# Minibinder variants against orotidine 5'-phosphate decarboxylase

Target, orotidine 5'-phosphate decarboxylase from Staphylococcus aureus: MKDLPIIALDFESKEKVNQFLDLFDESLFVKVGMELFYQEGPQLINEIKERGHDVFLDLKLHDIPNTVGKAMEGLAKLNVDLVNVHAAGGVKMMSEAIKGLRKHNQHTKIIAVTQLTSTTEDMLRHEQNIQTSIEEAVLNYAKLANAAGLDGVVCSPLESRMLTEKLGTSFLKVTPGIRPKGASQDDQHRITTPEEARQLGSTHIVVGRPITQSDNPVESYHKIKESWLV

Starting binder: SKTEEELRELAQKILDEAVEEAKKKGITDKKERNRFIFIYFLRKYSANDEGLRLWYAFTEKFREYRKQ

A model of the two together, with the target as the first chain:
């Protein structure tokens, strides 16, 4: 997998994706979500790979173990670089996911979502019935993902240091919630810059609208990439 | 191997099957239903011997369905 910021392709069609990718003359690492994948299917994946890009196919599979294993067997036929599941599905589900993936593919990395960025402490306690802190819940999920043989997790940048200390530097920490410095909003003390995420131990960052909705996406991407690669 | 027309017919049949299974399970939310239909195809048919050809045909039928 390339050591590049992952660009979240939040477009509704391959026409929009192609217009965006045509702006670049370098290899990228991009994320394709569920809605875009429903719309365009494996043909879009092949076209993005043919341009020389890495692909994170972000479907967050969460189902009974046999279903996820068989789904991963199908996804293994794609030439993607990264796929994911929900850790909340449990060790058996995660073990079946990697087992299914490995039937046809030895290269694609697989990670587990620990908690969605939208999850609050109140939601964790009252809606998920998890009576620990978010950090403890994330660490438990990451340990289960590692035990199941997954390559890493999706987590908050603020959790990357703890996970690096507990699970090592090679365990992937793919982190969304990144904003470039100077893009301050009403919630400034929760913003993590690309450089800060790297210093905290993130192995990859995911950036969407600051690039895809920029007046100059190439310039915006290069600022983020330079901050990430410091 | 199947012709393109045979693949489109099979893709429609798979889509109808998945829609019927979603109904049997009482799945009424549009987003949840679309996820169920997609996973139904993925787990049962995506690794078949027609490879990506059936998946391309299914994508077309699923796109048409989602417009409704």
């Amino acid at each position: 997998m390339k050591d590049l910021p992952i660009i979240a392709l939040d477009f509704e069609s391959k026409e929009k994706v192609n217009q965006f990718l045509d702006l670049f003359d370098e290899s990228l690492f991009v994320k394709v979500g569920m809605e875009l994948f429903y719309q365009e299917g494996p043909q879009l994946i092949n076209e993005i790979k043919e341009r020389g890009h890495d692909v994170f196919l972000d479907l967050k599979l969460h189902d009974i173990p046999n279903t996820v294993g068989k789904a991963m067997e199908g996804l293994a036929k794609l030439n993607v670089d990264l796929v994911n599941v929900h850790a909340a599905g449990g060790v058996k589900m995660m073990s079946e996911a990697i087992k299914g993936l490995r039937k046809h593919n030895q290269h694609t990395k697989i990670i587990a979502v620990t908690q969605l960025t939208s999850t609050t402490e109140d939601m964790l306690r009252h809606e998920q019935n998890i009576q620990t802190s978010i950090e403890e819940a994330v660490l438990n999920y990451a340990k289960l993902a590692n035990a199941a043989g997954l390559d890493g997790v999706v987590c908050s940048p603020l959790e990357s240091r703890m996970l690096t200390e507990k699970l090592g530097t090679s365990f992937l920490k793919v982190t969304p919630g990144i904003r470039p410095k100077g893009a301050s909003q009403d919630d400034q003390h929760r913003i993590t810059t690309p450089e800060e995420a790297r210093q905290l131990g993130s192995t990859h960052i995911v950036v969407g609208r600051p690039i895809t909705q920029s007046d100059n996406p190439v310039e915006s991407y290069h600022k983020i990439k330079e901050s990430w690669l410091v | 191997s199947k012709t393109e027309e045979e693949l489109r017919e099979l893709a429609q049949k798979i889509l109808d099957e998945a829609v019927e299974e979603a109904k049997k399970k009482g799945i009424t939310d549009k987003k949840e239903r679309n996820r169920f239909i997609f996973i139904y195809f993925l787990r049962k048919y995506s690794a078949n011997d027609e490879g990506l050809r059936l998946w391309y045909a299914f994508t077309e039928k699923f796109r048409e369905y989602r417009k409704q």

No experiment stands behind the structures or binding outcomes described here; all are computed predictions.

## Trial 1: L42V

With L42V, the binder is predicted to bind far more loosely than the starting design. Binder L42, on helix 2, rests against target A71 and L75, and the mutant has no reliable placement. Valine is shorter and less comfortable in a helix, so it probably fills this hydrophobic patch poorly.

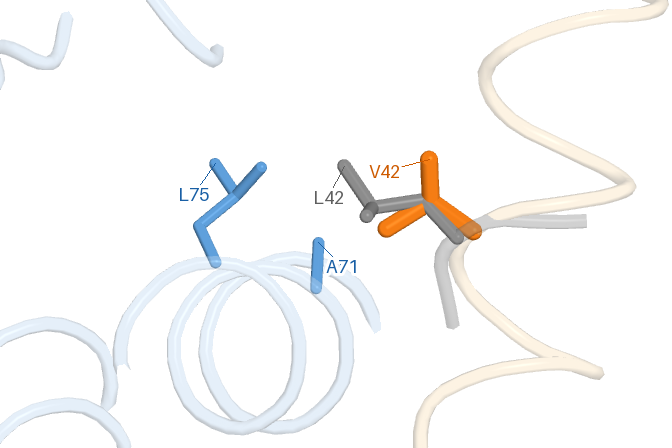
L42V, with the old side chain in gray, the new one in orange, and target A71 and L75 in blue. Here and below, any dashes link polar atoms that lie close in one sampled model; the text follows the consensus of the predictions, so the two can differ.

## Trial 2: N34L and R35L

The binder bearing N34L and R35L is expected to engage the target far less tightly than the start. Both original helix 2 residues only graze the target, N34 at Y38 and R35 at M34, Y38 and H62. The mutant cannot be placed with confidence, and such light contacts do not explain so large a loss.

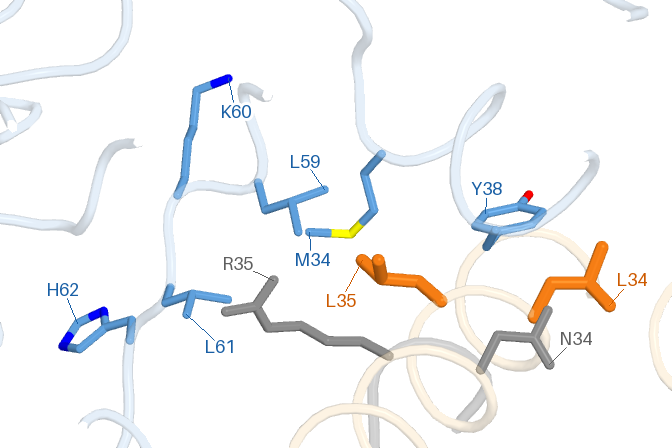
N34L and R35L near target M34, Y38 and the stretch from L59 to H62.

## Trial 3: R35W, R43Y and L52W

The predicted outcome for R35W, R43Y and L52W, compared with the start, is a large loss. Each aromatic gains contacts: W35 lies against target M34, Y38, L59 and L61, Y43 adds a hydrogen bond to target N66, and W52 reaches beyond target P42 to K77 and L78. However, binder W55 leaves target L75, and binder T59 leaves target E40. The added bulk may disturb how helix 3 sits.

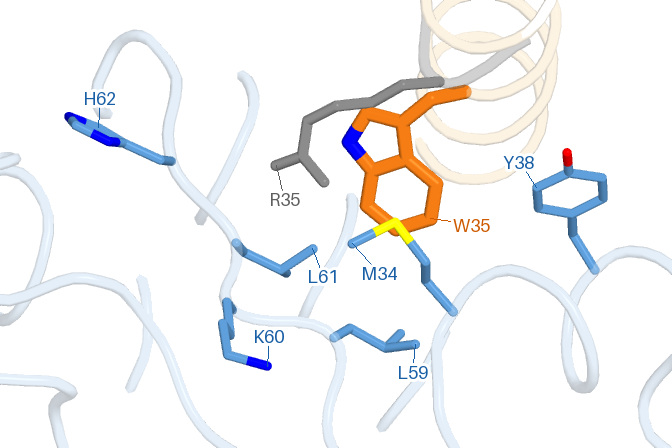
R35W beside target M34, Y38, L59 and L61.

## Trial 4: L42Y, Y56N and R66Y

If L42Y, Y56N and R66Y are introduced, the prediction is severe impairment relative to the start. No dependable complex emerges. The mutations replace the leucine against target A71 and L75, the ring against target P42 and Q43, and the arginine paired with target E35. Any of them could be responsible.

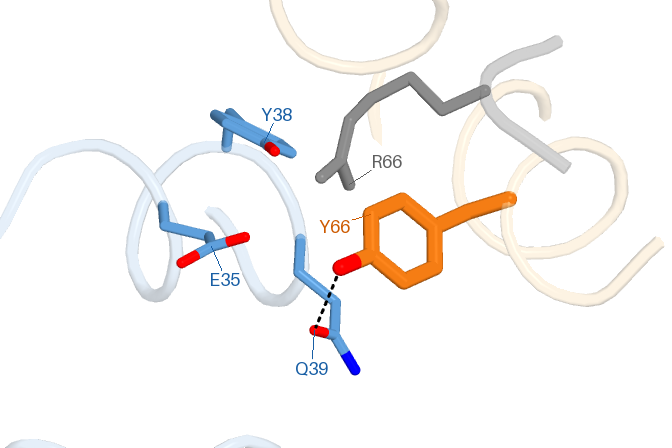
R66Y with target E35, Y38 and Q39.

## Trial 5: R35E

With R35E present, the binder's modelled hold stays about the same, and the start remains the best design so far. The glutamate merely brushes target Y38, and the arginine it replaces makes little contact either, which may be why reversing the charge is tolerated.

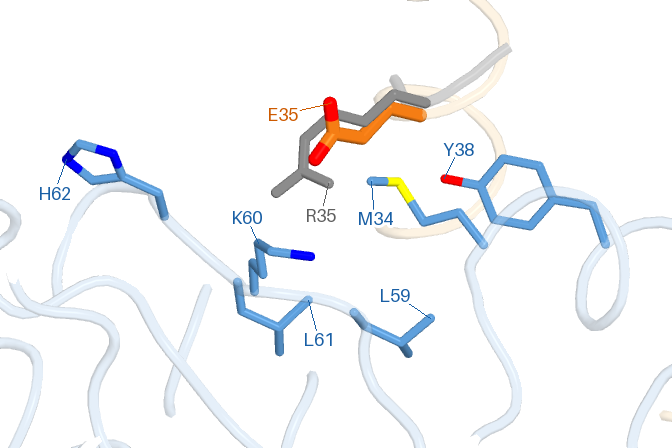
R35E near target M34, Y38, K60 and H62.

## Trial 6: N48G and W55M

With N48G and W55M, the binder is predicted to outperform the start, and both mutations are carried forward. In the binder's loop, N48 hardly reaches target K77, whereas G48 hydrogen-bonds to it through the backbone, perhaps helped by glycine's conformational freedom. On helix 3, W55 spans target F37, P42, G74, L75 and L78, while M55 keeps only P42. This trial cannot divide the credit between the two.

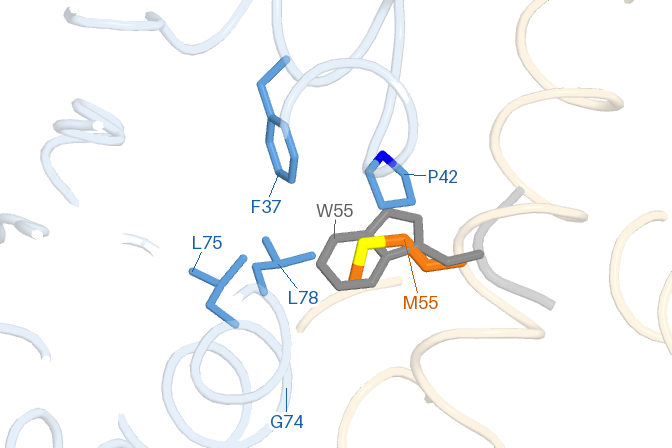
W55M among target F37, P42, G74, L75 and L78.

## Trial 7: R35W, R43W and S46Y

For R35W, R43W and S46Y, the computed result is much looser binding than in the best design so far. Beforehand, binder R35 meets target M34, binder R43 meets target T67, and binder S46 skims the target helix from K70 to K77. Three large rings may not fit there, though the mutant's position is too uncertain to tell.

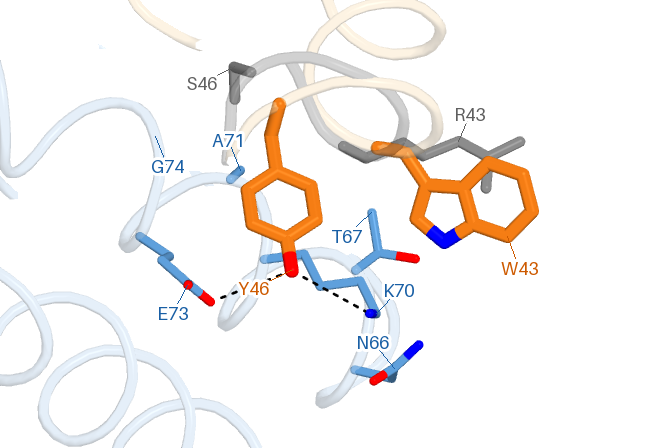
S46Y and R43W along target T67, K70, A71 and G74.

## Trial 8: A47S, R63K and R66I

The binder bearing A47S, R63K and R66I is predicted to engage about as tightly as the best design so far, and is not kept. S47 preserves alanine's contacts with target E73 and K77, and K63 preserves the salt bridge to target E40. I66 stays on target Y38 but lets go of Q39. Much of the same chemistry survives, which fits the result.

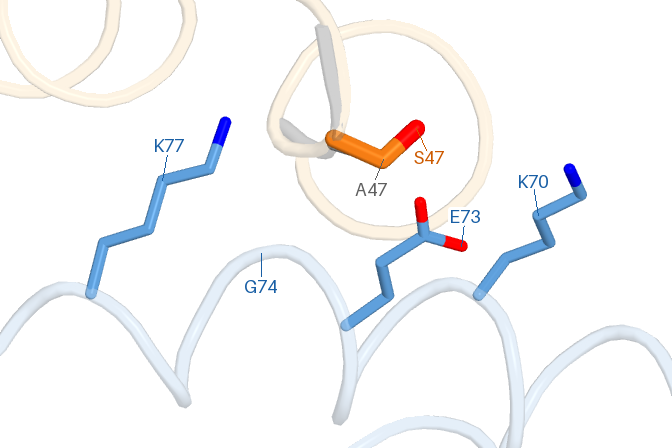
A47S with target K70, E73, G74 and K77.

## Trial 9: R66M

Against the best design so far, the computed outcome for R66M alone is a loss. Binder R66 lies against target Y38 and Q39 and hydrogen-bonds to the Q39 backbone, while methionine retains only Y38. Losing Q39 may contribute, but I66 also loses it in trial 8 without a net penalty, so the neighbouring residues seem to matter.

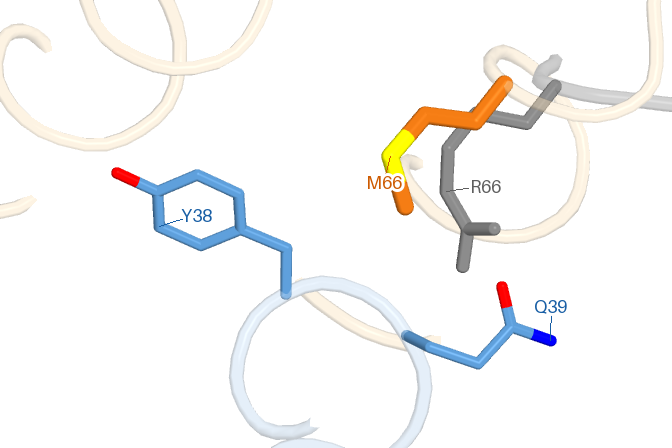
R66M beside target Y38 and Q39.

## Trial 10: A47E and M55S

If A47E and M55S enter the best design so far, predicted binding is badly impaired. Binder A47 contacts target E73 and K77, but E47 finds no lasting partner, possibly because E73 repels it. S55 still touches target P42, yet offers little nonpolar surface to a hydrophobic site. Either mutation could account for the loss.

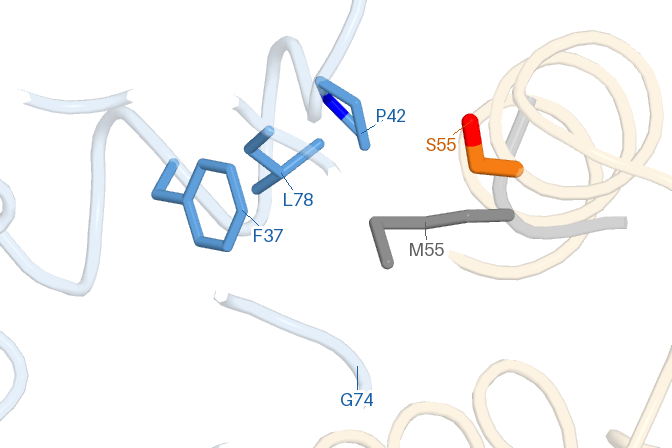
M55S with target F37, P42, G74 and L78.

## Trial 11: R35S, M55Y and Y56Q

With R35S, M55Y and Y56Q in place, the hold of the best design so far is expected to loosen greatly. The original residues cover target M34, P42 and Q43, and the mutant has no trustworthy binding position. Changing adjacent helix 3 residues that both rest on target P42 is a plausible cause.

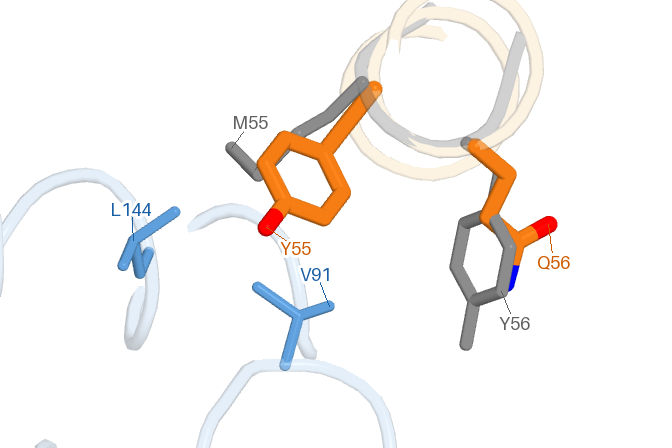
M55Y and Y56Q, with the old binder laid onto the new pose and target V91 and L144 drawn.

## Trial 12: I39L, R63K and R66M

Carrying I39L, R63K and R66M, the binder slightly outperforms the best design so far in the prediction, and all three mutations are kept. L39 retains the contact with target M34. K63 keeps the salt bridge to target E40, and M66 meets target Y38 and Q39, although the arginines' hydrogen bonds to Q39 are gone. Since R66M alone is unfavourable, its companions appear to compensate, but the contacts do not clearly show how.

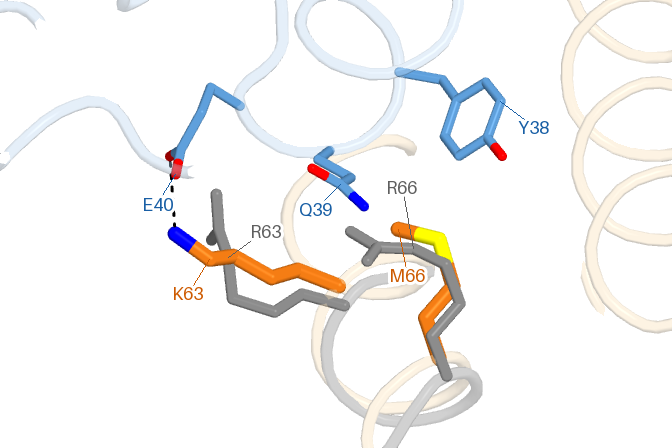
R66M and R63K with target Y38, Q39 and E40.

## Trial 13: L52M

With L52M, modelled binding is looser than in the best design so far. Binder L52 only skims target P42, K77 and L78, while methionine settles against the latter two. Meanwhile binder L39 loses target M34, suggesting that closer contact here comes at a cost elsewhere.

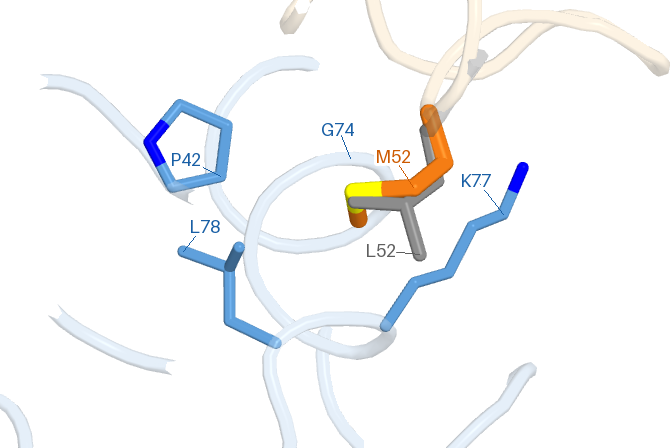
L52M near target P42, G74, K77 and L78.

## Trial 14: L39F and S46I

The binder bearing L39F and S46I is predicted to engage less tightly than the best design so far. F39 still meets target M34, and I46 presses on target A71 and G74, which serine scarcely reaches. But binder A47 loses target E73, and binder G48 loses its hydrogen bond to target K77. The extra bulk may displace the loop.

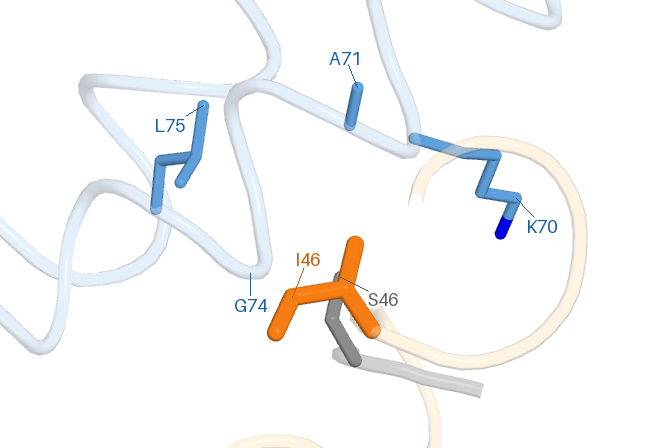
S46I against target K70, A71, G74 and L75.

## Trial 15: M55W

The predicted outcome for M55W, relative to the best design so far, is a loss. Restoring tryptophan adds target F37, L75 and L78 to the P42 contact, but binder G48 loses its bond to target K77, and binder T59 leaves target G41. This single mutation shows that methionine is preferred in this background, perhaps because a flexible side chain lets the loop and helix seat together.

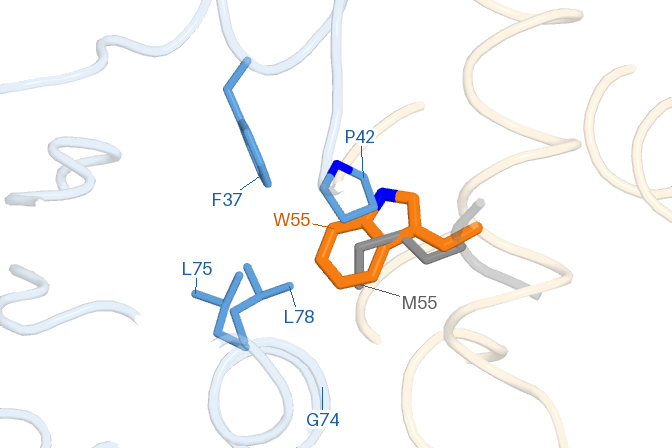
M55W among target F37, P42, G74, L75 and L78.

## Trial 16: K31I, R35M and M66S

If K31I, R35M and M66S are introduced, the computed verdict is major impairment against the best design so far. Binder K31 forms a salt bridge with target E35, which isoleucine cannot replace. M35 remains peripheral, and the short S66 reaches target Y38 but no longer Q39. The lost charge pair is a reasonable suspect, though it is not tested alone.

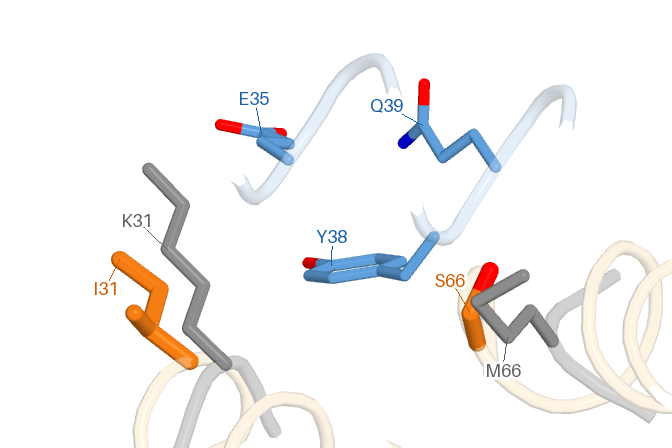
M66S and K31I with target E35, Y38 and Q39.

## Trial 17: R35E

With R35E added to the best design so far, the predicted hold tightens slightly, and the mutation is carried forward. Binder R35 only brushes target M34, Y38, L59 and K60, whereas the glutamate rests against M34. A negative charge may also suit the neighbourhood of target K60, though no salt bridge appears. The same mutation is neutral in trial 5, so its small benefit seems to depend on the background.

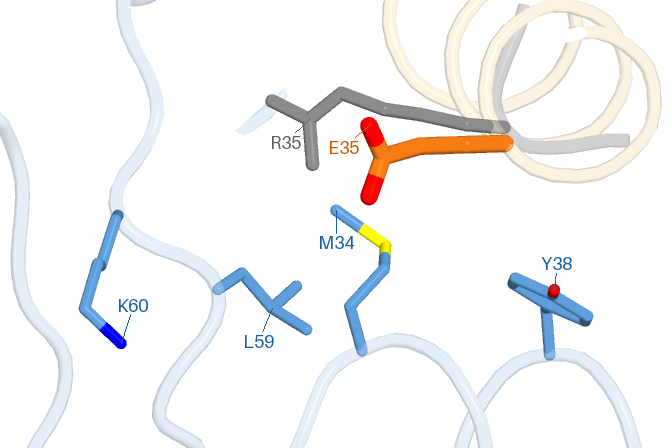
R35E beside target M34, Y38, L59 and K60.

## Trial 18: F38W and M66Q

With F38W and M66Q, the binder is predicted to underperform the best design so far. W38 keeps phenylalanine's contacts with target F37 and Y38 and adds a hydrogen bond to the Y38 backbone. However, Q66 draws away from target Y38 and Q39, and binder N34 and L39 lose target Y38 and M34, respectively. The new bond may not repay the lost packing.

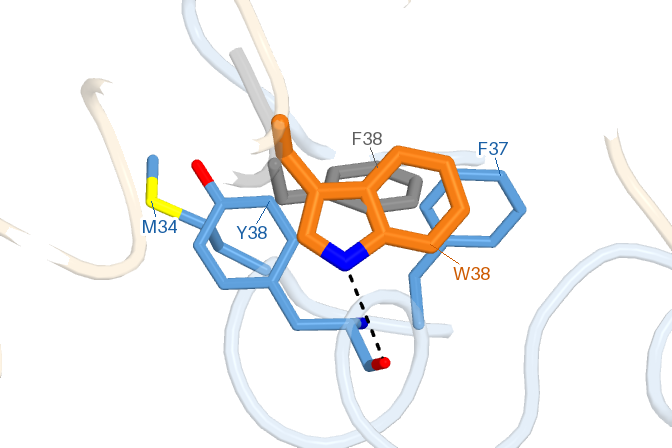
F38W with target M34, F37 and Y38.

## Trial 19: F38L, A47Y and D49W

For F38L, A47Y and D49W, expected binding is far looser than in the best design so far. L38 still meets target F37 and Y38, Y47 adds target K70 and K77 to its E73 contact, and W49, like the aspartate, hardly engages. Binder F62 loses target Y38, so poorer aromatic packing may contribute, but the contacts leave the size of the loss unexplained.

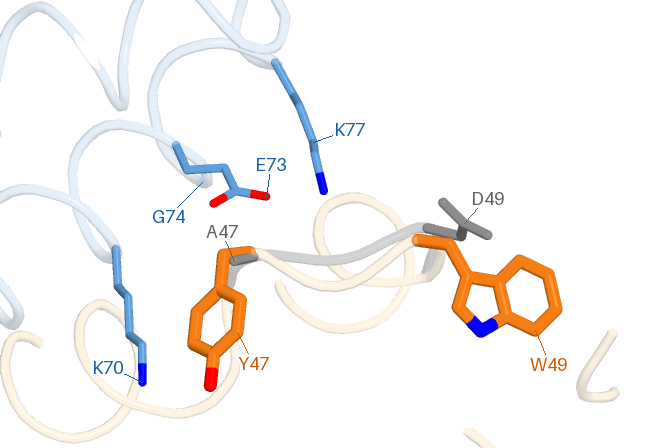
A47Y and D49W near target K70, E73, G74 and K77.

## The final design: R35E, I39L, N48G, W55M, R63K and R66M

The best design overall combines the mutations of trials 6, 12 and 17. It is predicted to bind far better than the start, and its interface is modelled with confidence.

Final binder: SKTEEELRELAQKILDEAVEEAKKKGITDKKERNEFIFLYFLRKYSAGDEGLRLMYAFTEKFKEYMKQ

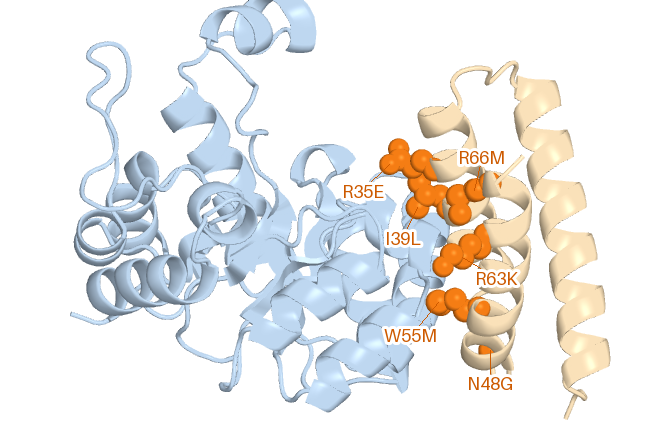
The whole final complex, with the target in pale blue, the binder in pale orange, and side chains that differ from the start as orange spheres.

## What this target wants from a binder

The predictions favor a hydrophobic centre with closely fitted side chains. Binder F38 covers target F37 and Y38, with binder F62 also on Y38, and binder L39 covers target M34. Against target A71 and L75, position 42 strongly prefers leucine to valine. Binder M55, Y56 and T59 surround target P42, with methionine favored over tryptophan at 55 and leucine over methionine at nearby 52.

At the edges, the favored design pairs binder K31 with target E35 and binder K63 with target E40. Its loop residues stay small, with A47 against target E73 and the G48 backbone bonded to target K77. Glutamate at binder position 35 and methionine at 66 belong to slight predicted gains only in the right company.

The predictions mostly argue against adding bulk at binder positions 35, 43, 46 and 47, and against serine at 55 or 66, although that evidence comes from combined mutations. Extra local contact repeatedly accompanies weaker predicted binding, so a side chain is best judged by what happens across the whole interface.